The site on translation initiation factor 1A poses a mixed chemical problem. An exposed strand offers backbone hydrogen bonds, but its side chains mingle positively charged arginines with isoleucines and a tryptophan, so a binder must accommodate charge and hydrophobic surface side by side.

Target sequence: MGKDKNQPTQEEIEISRIRVPRQNEVLAVVESMVGGDRLRAKCDDGNERICRIPGKMRKRIWIRTGDLILVEPWVVQSNERGDVAFKYTSTQANWLRRKGYVKGMIIE

Starting minibinder, 86 residues: SPPEETIEVKIKSYTKDPDKLFDKVEKLVDEKGIDAGFMMFDDDGGPEIYLIANVTGKSEEEKEKIRKELEELAKEIKKIIEEINQ

The two are predicted to dock like this:
């Protein structure tokens, strides 16, 4: 049995903070860095995009190939370009995968 | 959107202990108080570290000072890598 039956676990707290995709956002998996301010990601809609990393995210961050991120495609060149909106922890990414949010990002 | 101007210094790391590297570099950057981002990226070739400073609107003299600060920080990071690798 759990140690704190009436309190949320750390996992439950992290899950409550998951940034769920909005209608103009797509989940993606990081493939590589292009420079210090851009990365290439395979997006759940089948597109591969070069995504800008916002300055506030560039403060203290560790990015790995395979990380799950949230991308907001640009209005112009929307299939090729986007902005990184969020980077998920492993706990958050596992939850999203289990719940079926990650459908199109199969790289075999 | 308004153009952003940055200065970037990249360090390629070949360490087996990237967790220790990240922790030590983060501490170093915080202790220096430099207004710069610290990013680490892992791929098949090993970790890359990026030091990035926003210099939008700064004078050429200010940019040169910042570049030198980032280059000195990169030298300290290389020492940390050597220490971790033995």
């Amino acid at each position: 049995m759990g140690k704190d039956k009436n309190q949320p676990t750390q996992e439950e707290i992290e899950i409550s903070r998951i940034r769920v995709p909005r209608q103009n956002e797509v989940l993606a998996v990081v493939e590589s860095m292009v420079g210090g301010d851009r990365l290439r990601a395979k997006c759940d809609d089948g597109n591969e995009r070069i995504c800008r990393i916002p300055g506030k995210m560039r403060k203290r961050i560790w990015i790995r190939t395979g990380d799950l991120i949230l991308v907001e495609p640009w209005v112009v060149q929307s299939n090729e370009r986007g902005d990184v909106a969020f980077k998920y922890t492993s706990t958050q990414a596992n939850w999203l995968r289990r719940k079926g949010y990650v459908k199109g990002m199969i790289i075999e | 959107s308004p153009p952003e101007e940055t200065i970037e210094v990249k360090i390629k790391s070949y360490t087996k202990d990237p967790d220790k590297l990240f922790d030590k570099v983060e501490k170093l950057v915080d202790e220096k108080g430099i207004d710069a981002g610290f990013m680490m990226f892992d791929d098949d070739g090993g970790p890359e570290i990026y030091l990035i400073a926003n210099v939008t609107g700064k004078s050429e003299e200010e940019k040169e000072k910042i570049r030198k600060e980032l280059e000195e920080l990169a030298k300290e990071i290389k020492k940390i890598i050597e220490e971790i690798n033995q």

The binder's second strand pairs with the target along Arg58 to Thr65, while its first helix lies over target Arg60 and Trp62. Structures and binding effects alike are computed, so treat them as plausible estimates, not measurements. Each trial mutates the parent, the best design so far.

## Trial 1

Helix residue Phe22 touches target Ile61 and Trp62, while strand residue Asp42 rests against target Trp62 and Arg64. What do Phe22→Trp and Asp42→Glu do?

Predicted affinity increases, and both are carried forward. Trp22 also reaches target Arg60, and Glu42 hydrogen-bonds to target Trp62 and forms a salt bridge with Arg64, although binder Ala36 loses its backbone bond to target Arg60. Greater reach at either position may explain the gain.

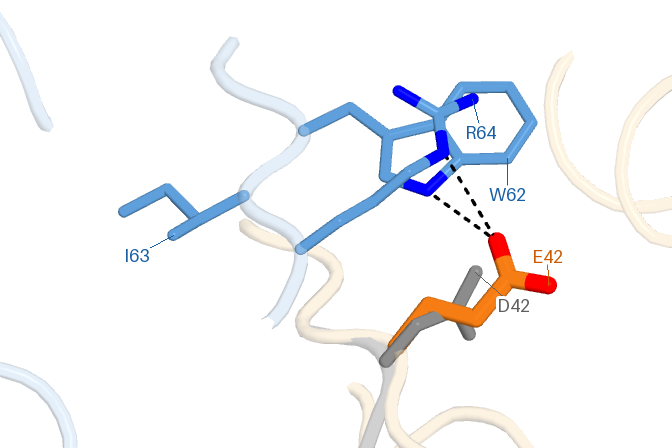
Asp42→Glu near target Trp62, Ile63 and Arg64, with the old side chain gray, the new one orange and target residues blue. The close-ups each come from a single predicted structure, whose polar contacts are dashed; the text counts only contacts that most of the models share.

## Trial 2

In the helix, Asp19 touches target Trp62 and Trp22 spans target Arg60 to Trp62; strand residue Phe38 leans on target Arg60. How do Asp19→Ser, Trp22→Tyr and Phe38→Asn fare?

The variant is a poorer predicted binder, with no reliable placement on the target. All three side chains shrink, so lost packing is a plausible cause.

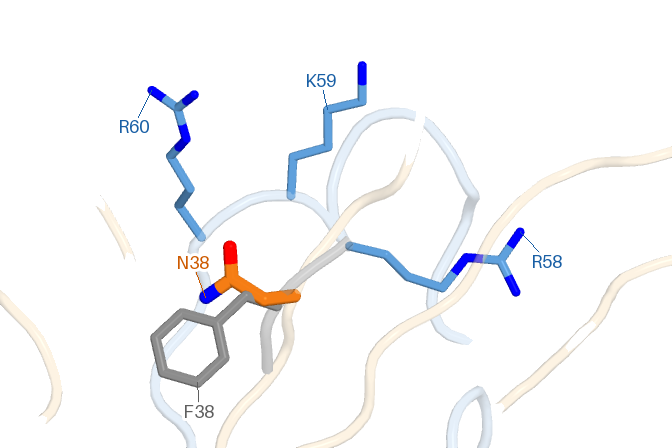
Phe38→Asn beside target Arg58, Lys59 and Arg60.

## Trial 3

Glu8, in the first strand, hydrogen-bonds to the backbone of target Gly36, and Phe41, in the second, covers target Ser32, Met33 and Ile63. What follows Glu8→Asn with Phe41→Gln?

Predicted affinity decreases sharply, and the binding geometry becomes uncertain. Asn8 may be too short for the hydrogen bond, but its effect cannot be separated from that of Gln41.

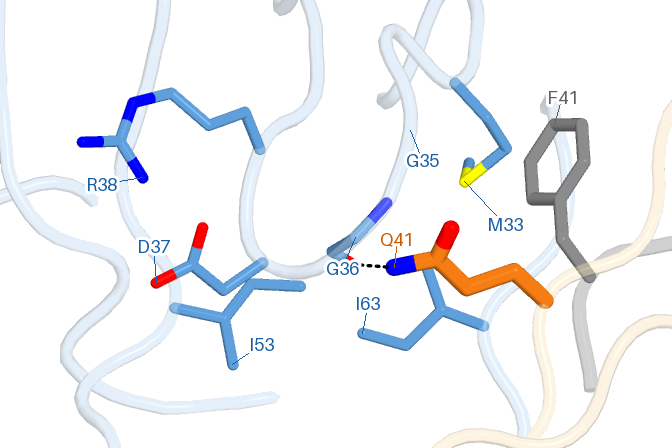
Phe41→Gln near target Met33, Gly35 and Ile63.

## Trial 4

Binder Asp19 lies against target Trp62. Does lengthening it with Asp19→Glu matter?

Predicted affinity is essentially unchanged, and the parent stays. Glu19 keeps both the charge and the contact, which probably makes the two interchangeable.

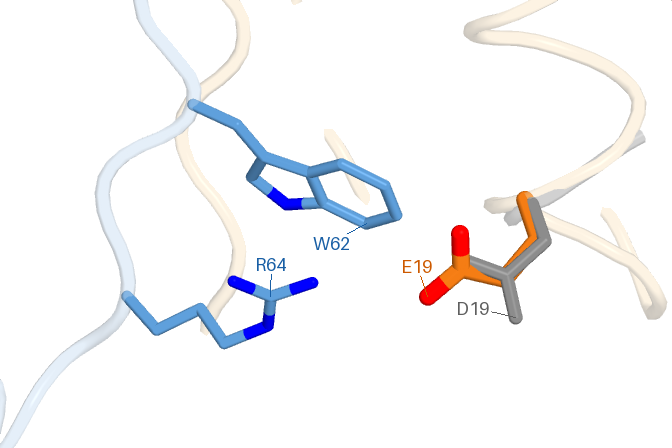
Asp19→Glu beside target Trp62 and Arg64.

## Trial 5

Helix residues Glu26 and Val29 meet target Arg60, through a salt bridge and packing respectively, while strand residue Gly37 grazes target Arg58 and Lys59. What about Glu26→Tyr, Val29→Glu and Gly37→Ile?

This is a much poorer predicted binder, without a dependable docked structure. Charge replacing a hydrophobic contact, or branched bulk at position 37, could be responsible.

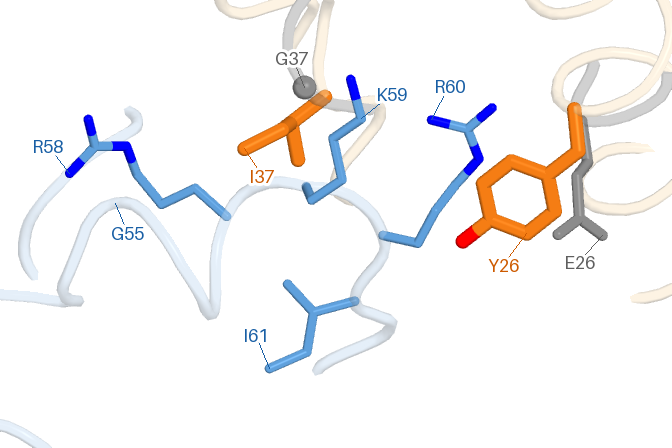
Gly37→Ile and Glu26→Tyr, overlaid on the parent's pose, near target Arg58, Lys59 and Arg60.

## Trial 6

Binder Glu8, Asp19 and Phe38 contact target Gly36, Trp62 and Arg60, respectively. What happens with Glu8→Asn, Asp19→Ile and Phe38→Asp?

A large decrease in predicted affinity follows, and the contacts cannot be assigned. Losing the ring against target Arg60 or the hydrogen bond to Gly36 may contribute.

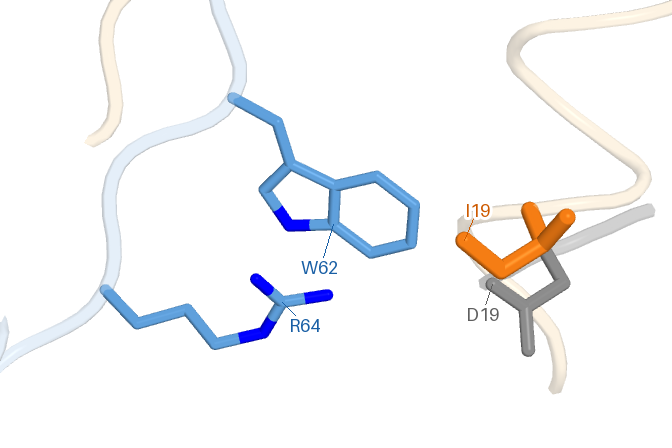
Asp19→Ile, overlaid on the parent's pose, near target Trp62 and Arg64.

## Trial 7

Binder Glu26 pairs with target Arg60, and loop residue Ala36 brushes target Lys59 and Arg60. How do Glu26→Arg and Ala36→Met compare?

Predicted affinity holds about level, and neither is kept. Arg26 only skims target Arg60, while the Met36 backbone hydrogen-bonds to it. The salt bridge may be dispensable, or the new bond may compensate.

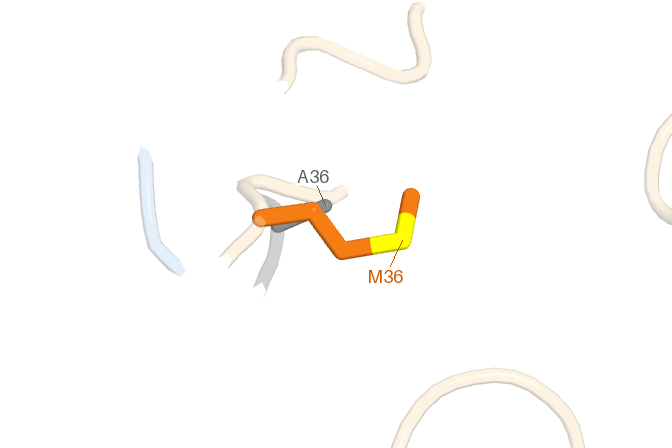
Ala36→Met, with no target residue near enough to show.

## Trial 8

The side chain of binder Glu42 bonds with target Trp62 and Arg64. What does Glu42→Tyr do?

It gives a poorer predicted binder. Backbone bonds to target Ile63 and Thr65 survive, but the side-chain hydrogen bond and salt bridge disappear, suggesting that the carboxylate helps in this parent.

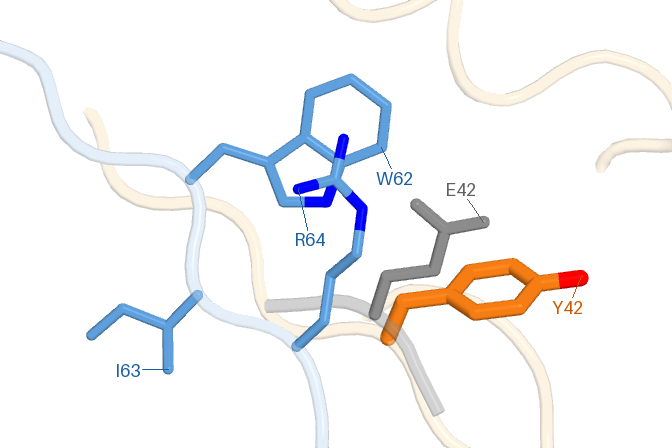
Glu42→Tyr beside target Trp62, Ile63 and Arg64.

## Trial 9

Binder Trp22 lies across target Arg60, Ile61 and Trp62. What is the effect of Trp22→Leu?

Predicted affinity decreases steeply, leaving no trustworthy pose. Leucine is hydrophobic too, so this position probably needs the broad face of an aromatic ring.

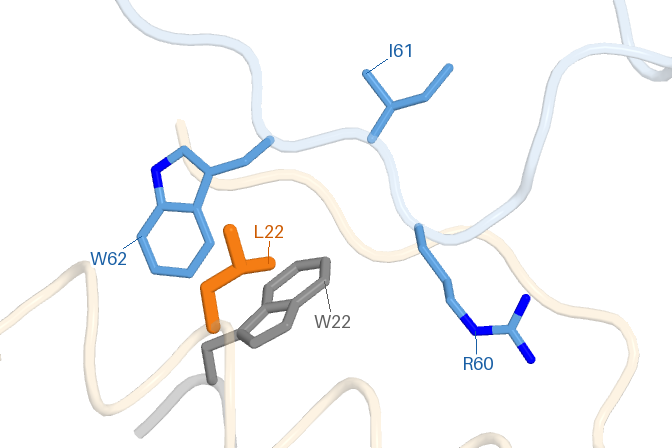
Trp22→Leu beside target Arg60, Ile61 and Trp62.

## Trial 10

Along the pairing strand, Phe38 touches target Arg60, Met40 touches target Trp62, and Phe41 covers target Ser32, Met33 and Ile63. How do Phe38→Arg, Met40→Val and Phe41→Ala fare?

The result is a far poorer predicted binder that cannot be placed with confidence. Arg38 may repel target Arg60, and Val40 may fit Trp62 less well, though neither effect is isolated.

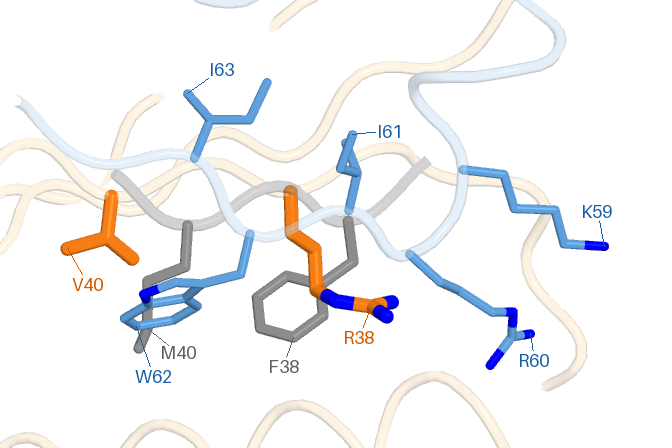
Phe38→Arg and Met40→Val along target Lys59 to Ile63.

## Trial 11

Binder Glu26 pairs with target Arg60, Gly37 grazes target Arg58 and Lys59, and Phe41 covers the patch around target Met33. What follows Glu26→Gln, Gly37→Asp and Phe41→Gly?

Predicted affinity increases greatly, and all three enter the parent. Binder Asp37 nestles against target Arg58 and Lys59, forming a salt bridge with Arg58, while Gln26 and Gly41 make only glancing contact.

Binder Glu42 trades its bonds to target Trp62, Ile63 and Arg64 for a backbone bond to target Met33, which binder Asp43 now touches too. The new charge pair and a local rearrangement allowed by glycine may both contribute.

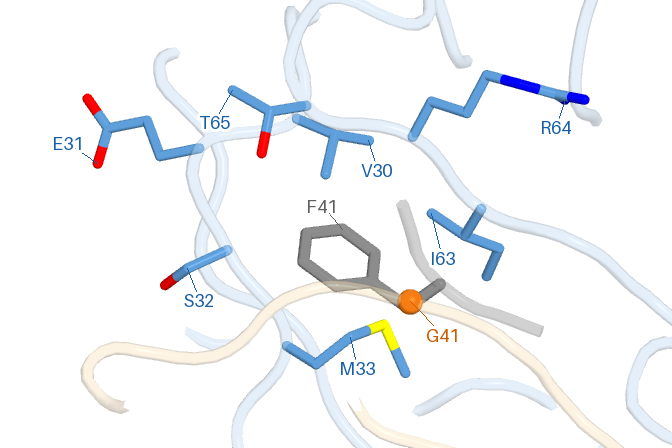
Phe41→Gly near target Ser32, Met33 and Ile63.

## Trial 12

Binder Glu8 bonds to target Gly36, Phe38 leans on target Arg60, and loop residue Asp44 forms a salt bridge with target Arg40. What do Glu8→Asp, Phe38→Leu and Asp44→Tyr do?

Predicted affinity decreases. Leu38 keeps the old contacts and binder Ala36 regains its backbone bond, but Asp8 and Tyr44 find no steady partner, and binder Asp43 leaves target Met33. The lost polar contacts are a likely cause.

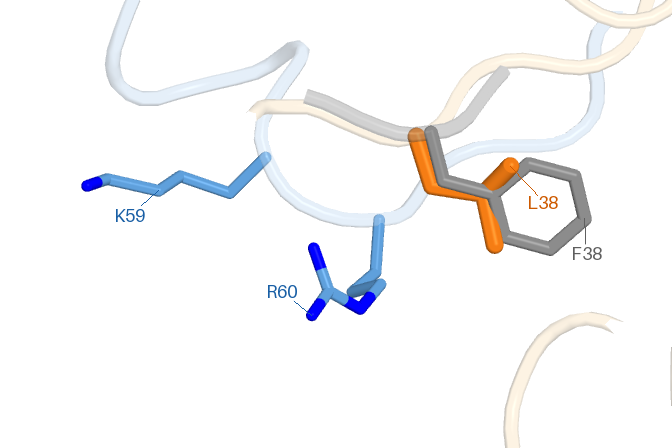
Phe38→Leu beside target Lys59 and Arg60.

## Trial 13

Glu48, in the binder's third strand, has no consistent target contact. Does Glu48→Gln matter?

The variant is a better predicted binder and becomes the parent. Gln48 has no steady contact either, though binder Ala36 recovers its backbone bond to target Arg60. Direct contacts do not explain the gain, so the effect may be indirect.

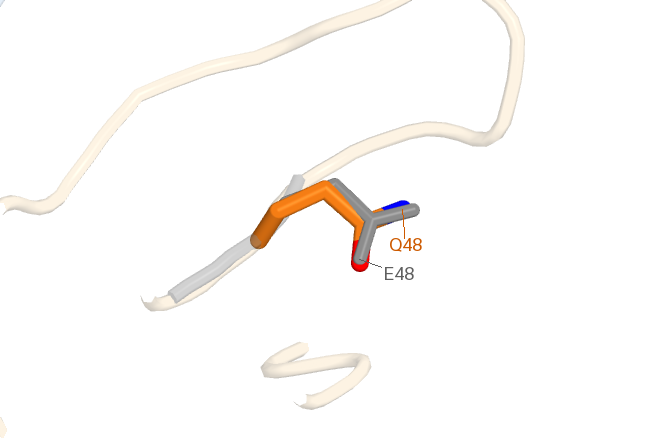
Glu48→Gln, with no target residue near enough to show.

## Trial 14

In the loops flanking the pairing strand, the Ala36 backbone bonds to target Arg60 and Asp43 touches target Met33. What about Ala36→Val with Asp43→Arg?

Predicted affinity decreases markedly. Arg43 reaches target Met33 and Val34, and binder Glu42 gains a bond to target Thr65, but Val36 loses the backbone bond. Branching may distort the loop, or added positive charge may suit this basic site badly.

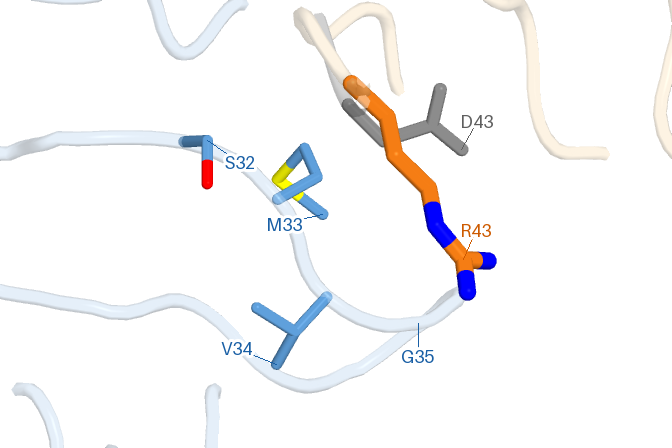
Asp43→Arg near target Ser32, Met33 and Val34.

## Trial 15

Binder Asp19 still rests on target Trp62. How does Asp19→Glu behave in this parent?

Predicted affinity stays about the same, so Asp19 remains. Glu19 keeps the contact and adds a salt bridge to target Arg64, perhaps worth little because water competes for surface charges.

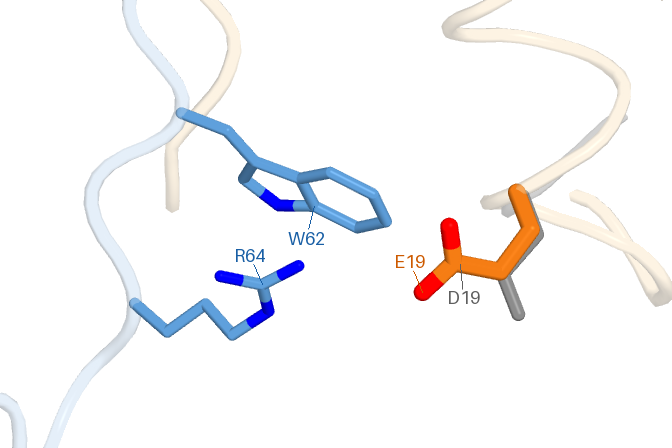
Asp19→Glu near target Trp62 and Arg64.

## Trial 16

Binder Met40 presses against target Trp62 and makes backbone bonds with target Ile61 and Ile63. What does Met40→Leu do?

It yields a much poorer predicted binder. Leu40 retains those contacts, while binder Ala36 loses its bond to target Arg60. That hardly explains so large a change; flexible, unbranched methionine may simply fit better.

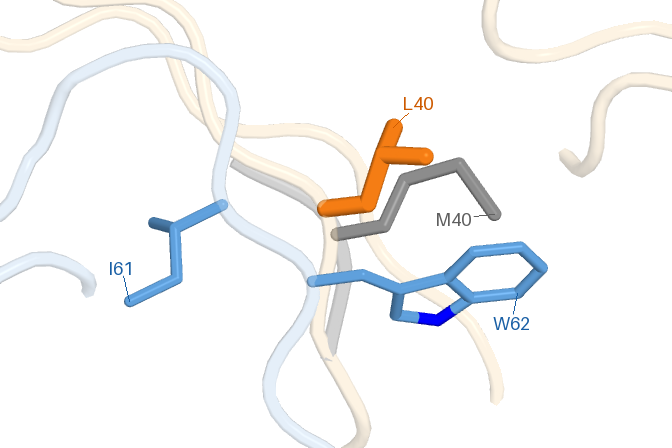
Met40→Leu beside target Ile61 and Trp62.

## Trial 17

Binder Asp19 touches target Trp62, loop residue Ile34 has no steady partner, and binder Asp37 pairs with target Arg58. What follows Asp19→Glu, Ile34→Tyr and Asp37→Ile?

Predicted affinity decreases greatly, and the binder shifts. Glu19 pairs with target Arg64, the Tyr34 backbone bonds to target Arg60, and Ile37 meets target Ile53. Target Arg58 loses its salt bridges to binder Asp37 and Glu4, a plausible reason for the decline.

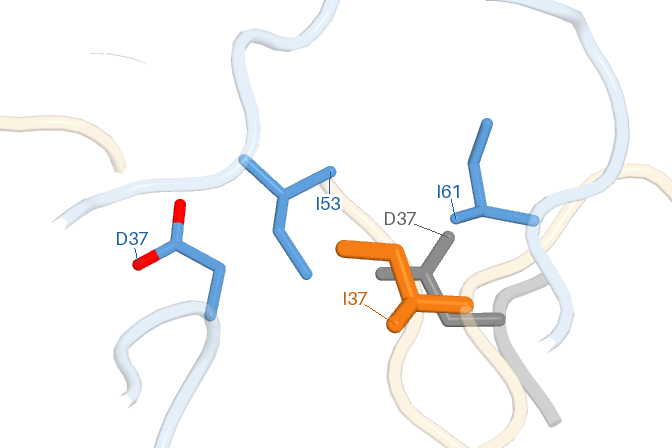
Binder Asp37→Ile, with the parent overlaid on the new pose, near target Asp37, Ile53 and Ile61.

## What the target wants

The best design comes from trial 13 and is a far better predicted binder than the start. It carries Phe22→Trp, Glu26→Gln, Gly37→Asp, Phe41→Gly, Asp42→Glu and Glu48→Gln.

Final sequence: SPPEETIEVKIKSYTKDPDKLWDKVQKLVDEKGIDADFMMGEDDGGPQIYLIANVTGKSEEEKEKIRKELEELAKEIKKIIEEINQ

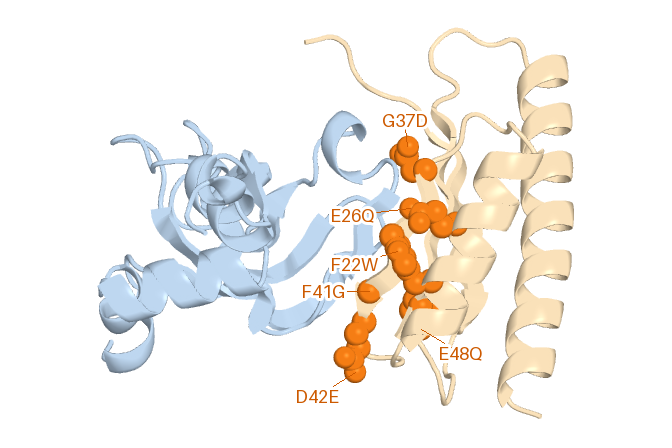
The final complex, with the target pale blue, the binder pale orange and side chains that differ from the start as orange spheres.

The predictions favor a binder strand that pairs with target Lys59, Ile61 and Ile63 through Phe38 and Met40, backed by a broad aromatic at helix position 22. Single mutations give the clearest support to Trp22, Met40 and neutral Gln48. Around this core, binder acids meet target bases: Glu4 and Asp37 with Arg58, Asp35 with Lys59, and Asp30 with Arg60. Binder Asp37, Gly41 and Gln26 are supported only as a set, and position 19 accepts either acid.

The predictions disfavor leucine at binder positions 22 and 40 and tyrosine at 42. Combined mutations also caution, less firmly, against polar or charged residues at 38, isoleucine at 37, valine at 36, arginine at 43 and shortening Glu8.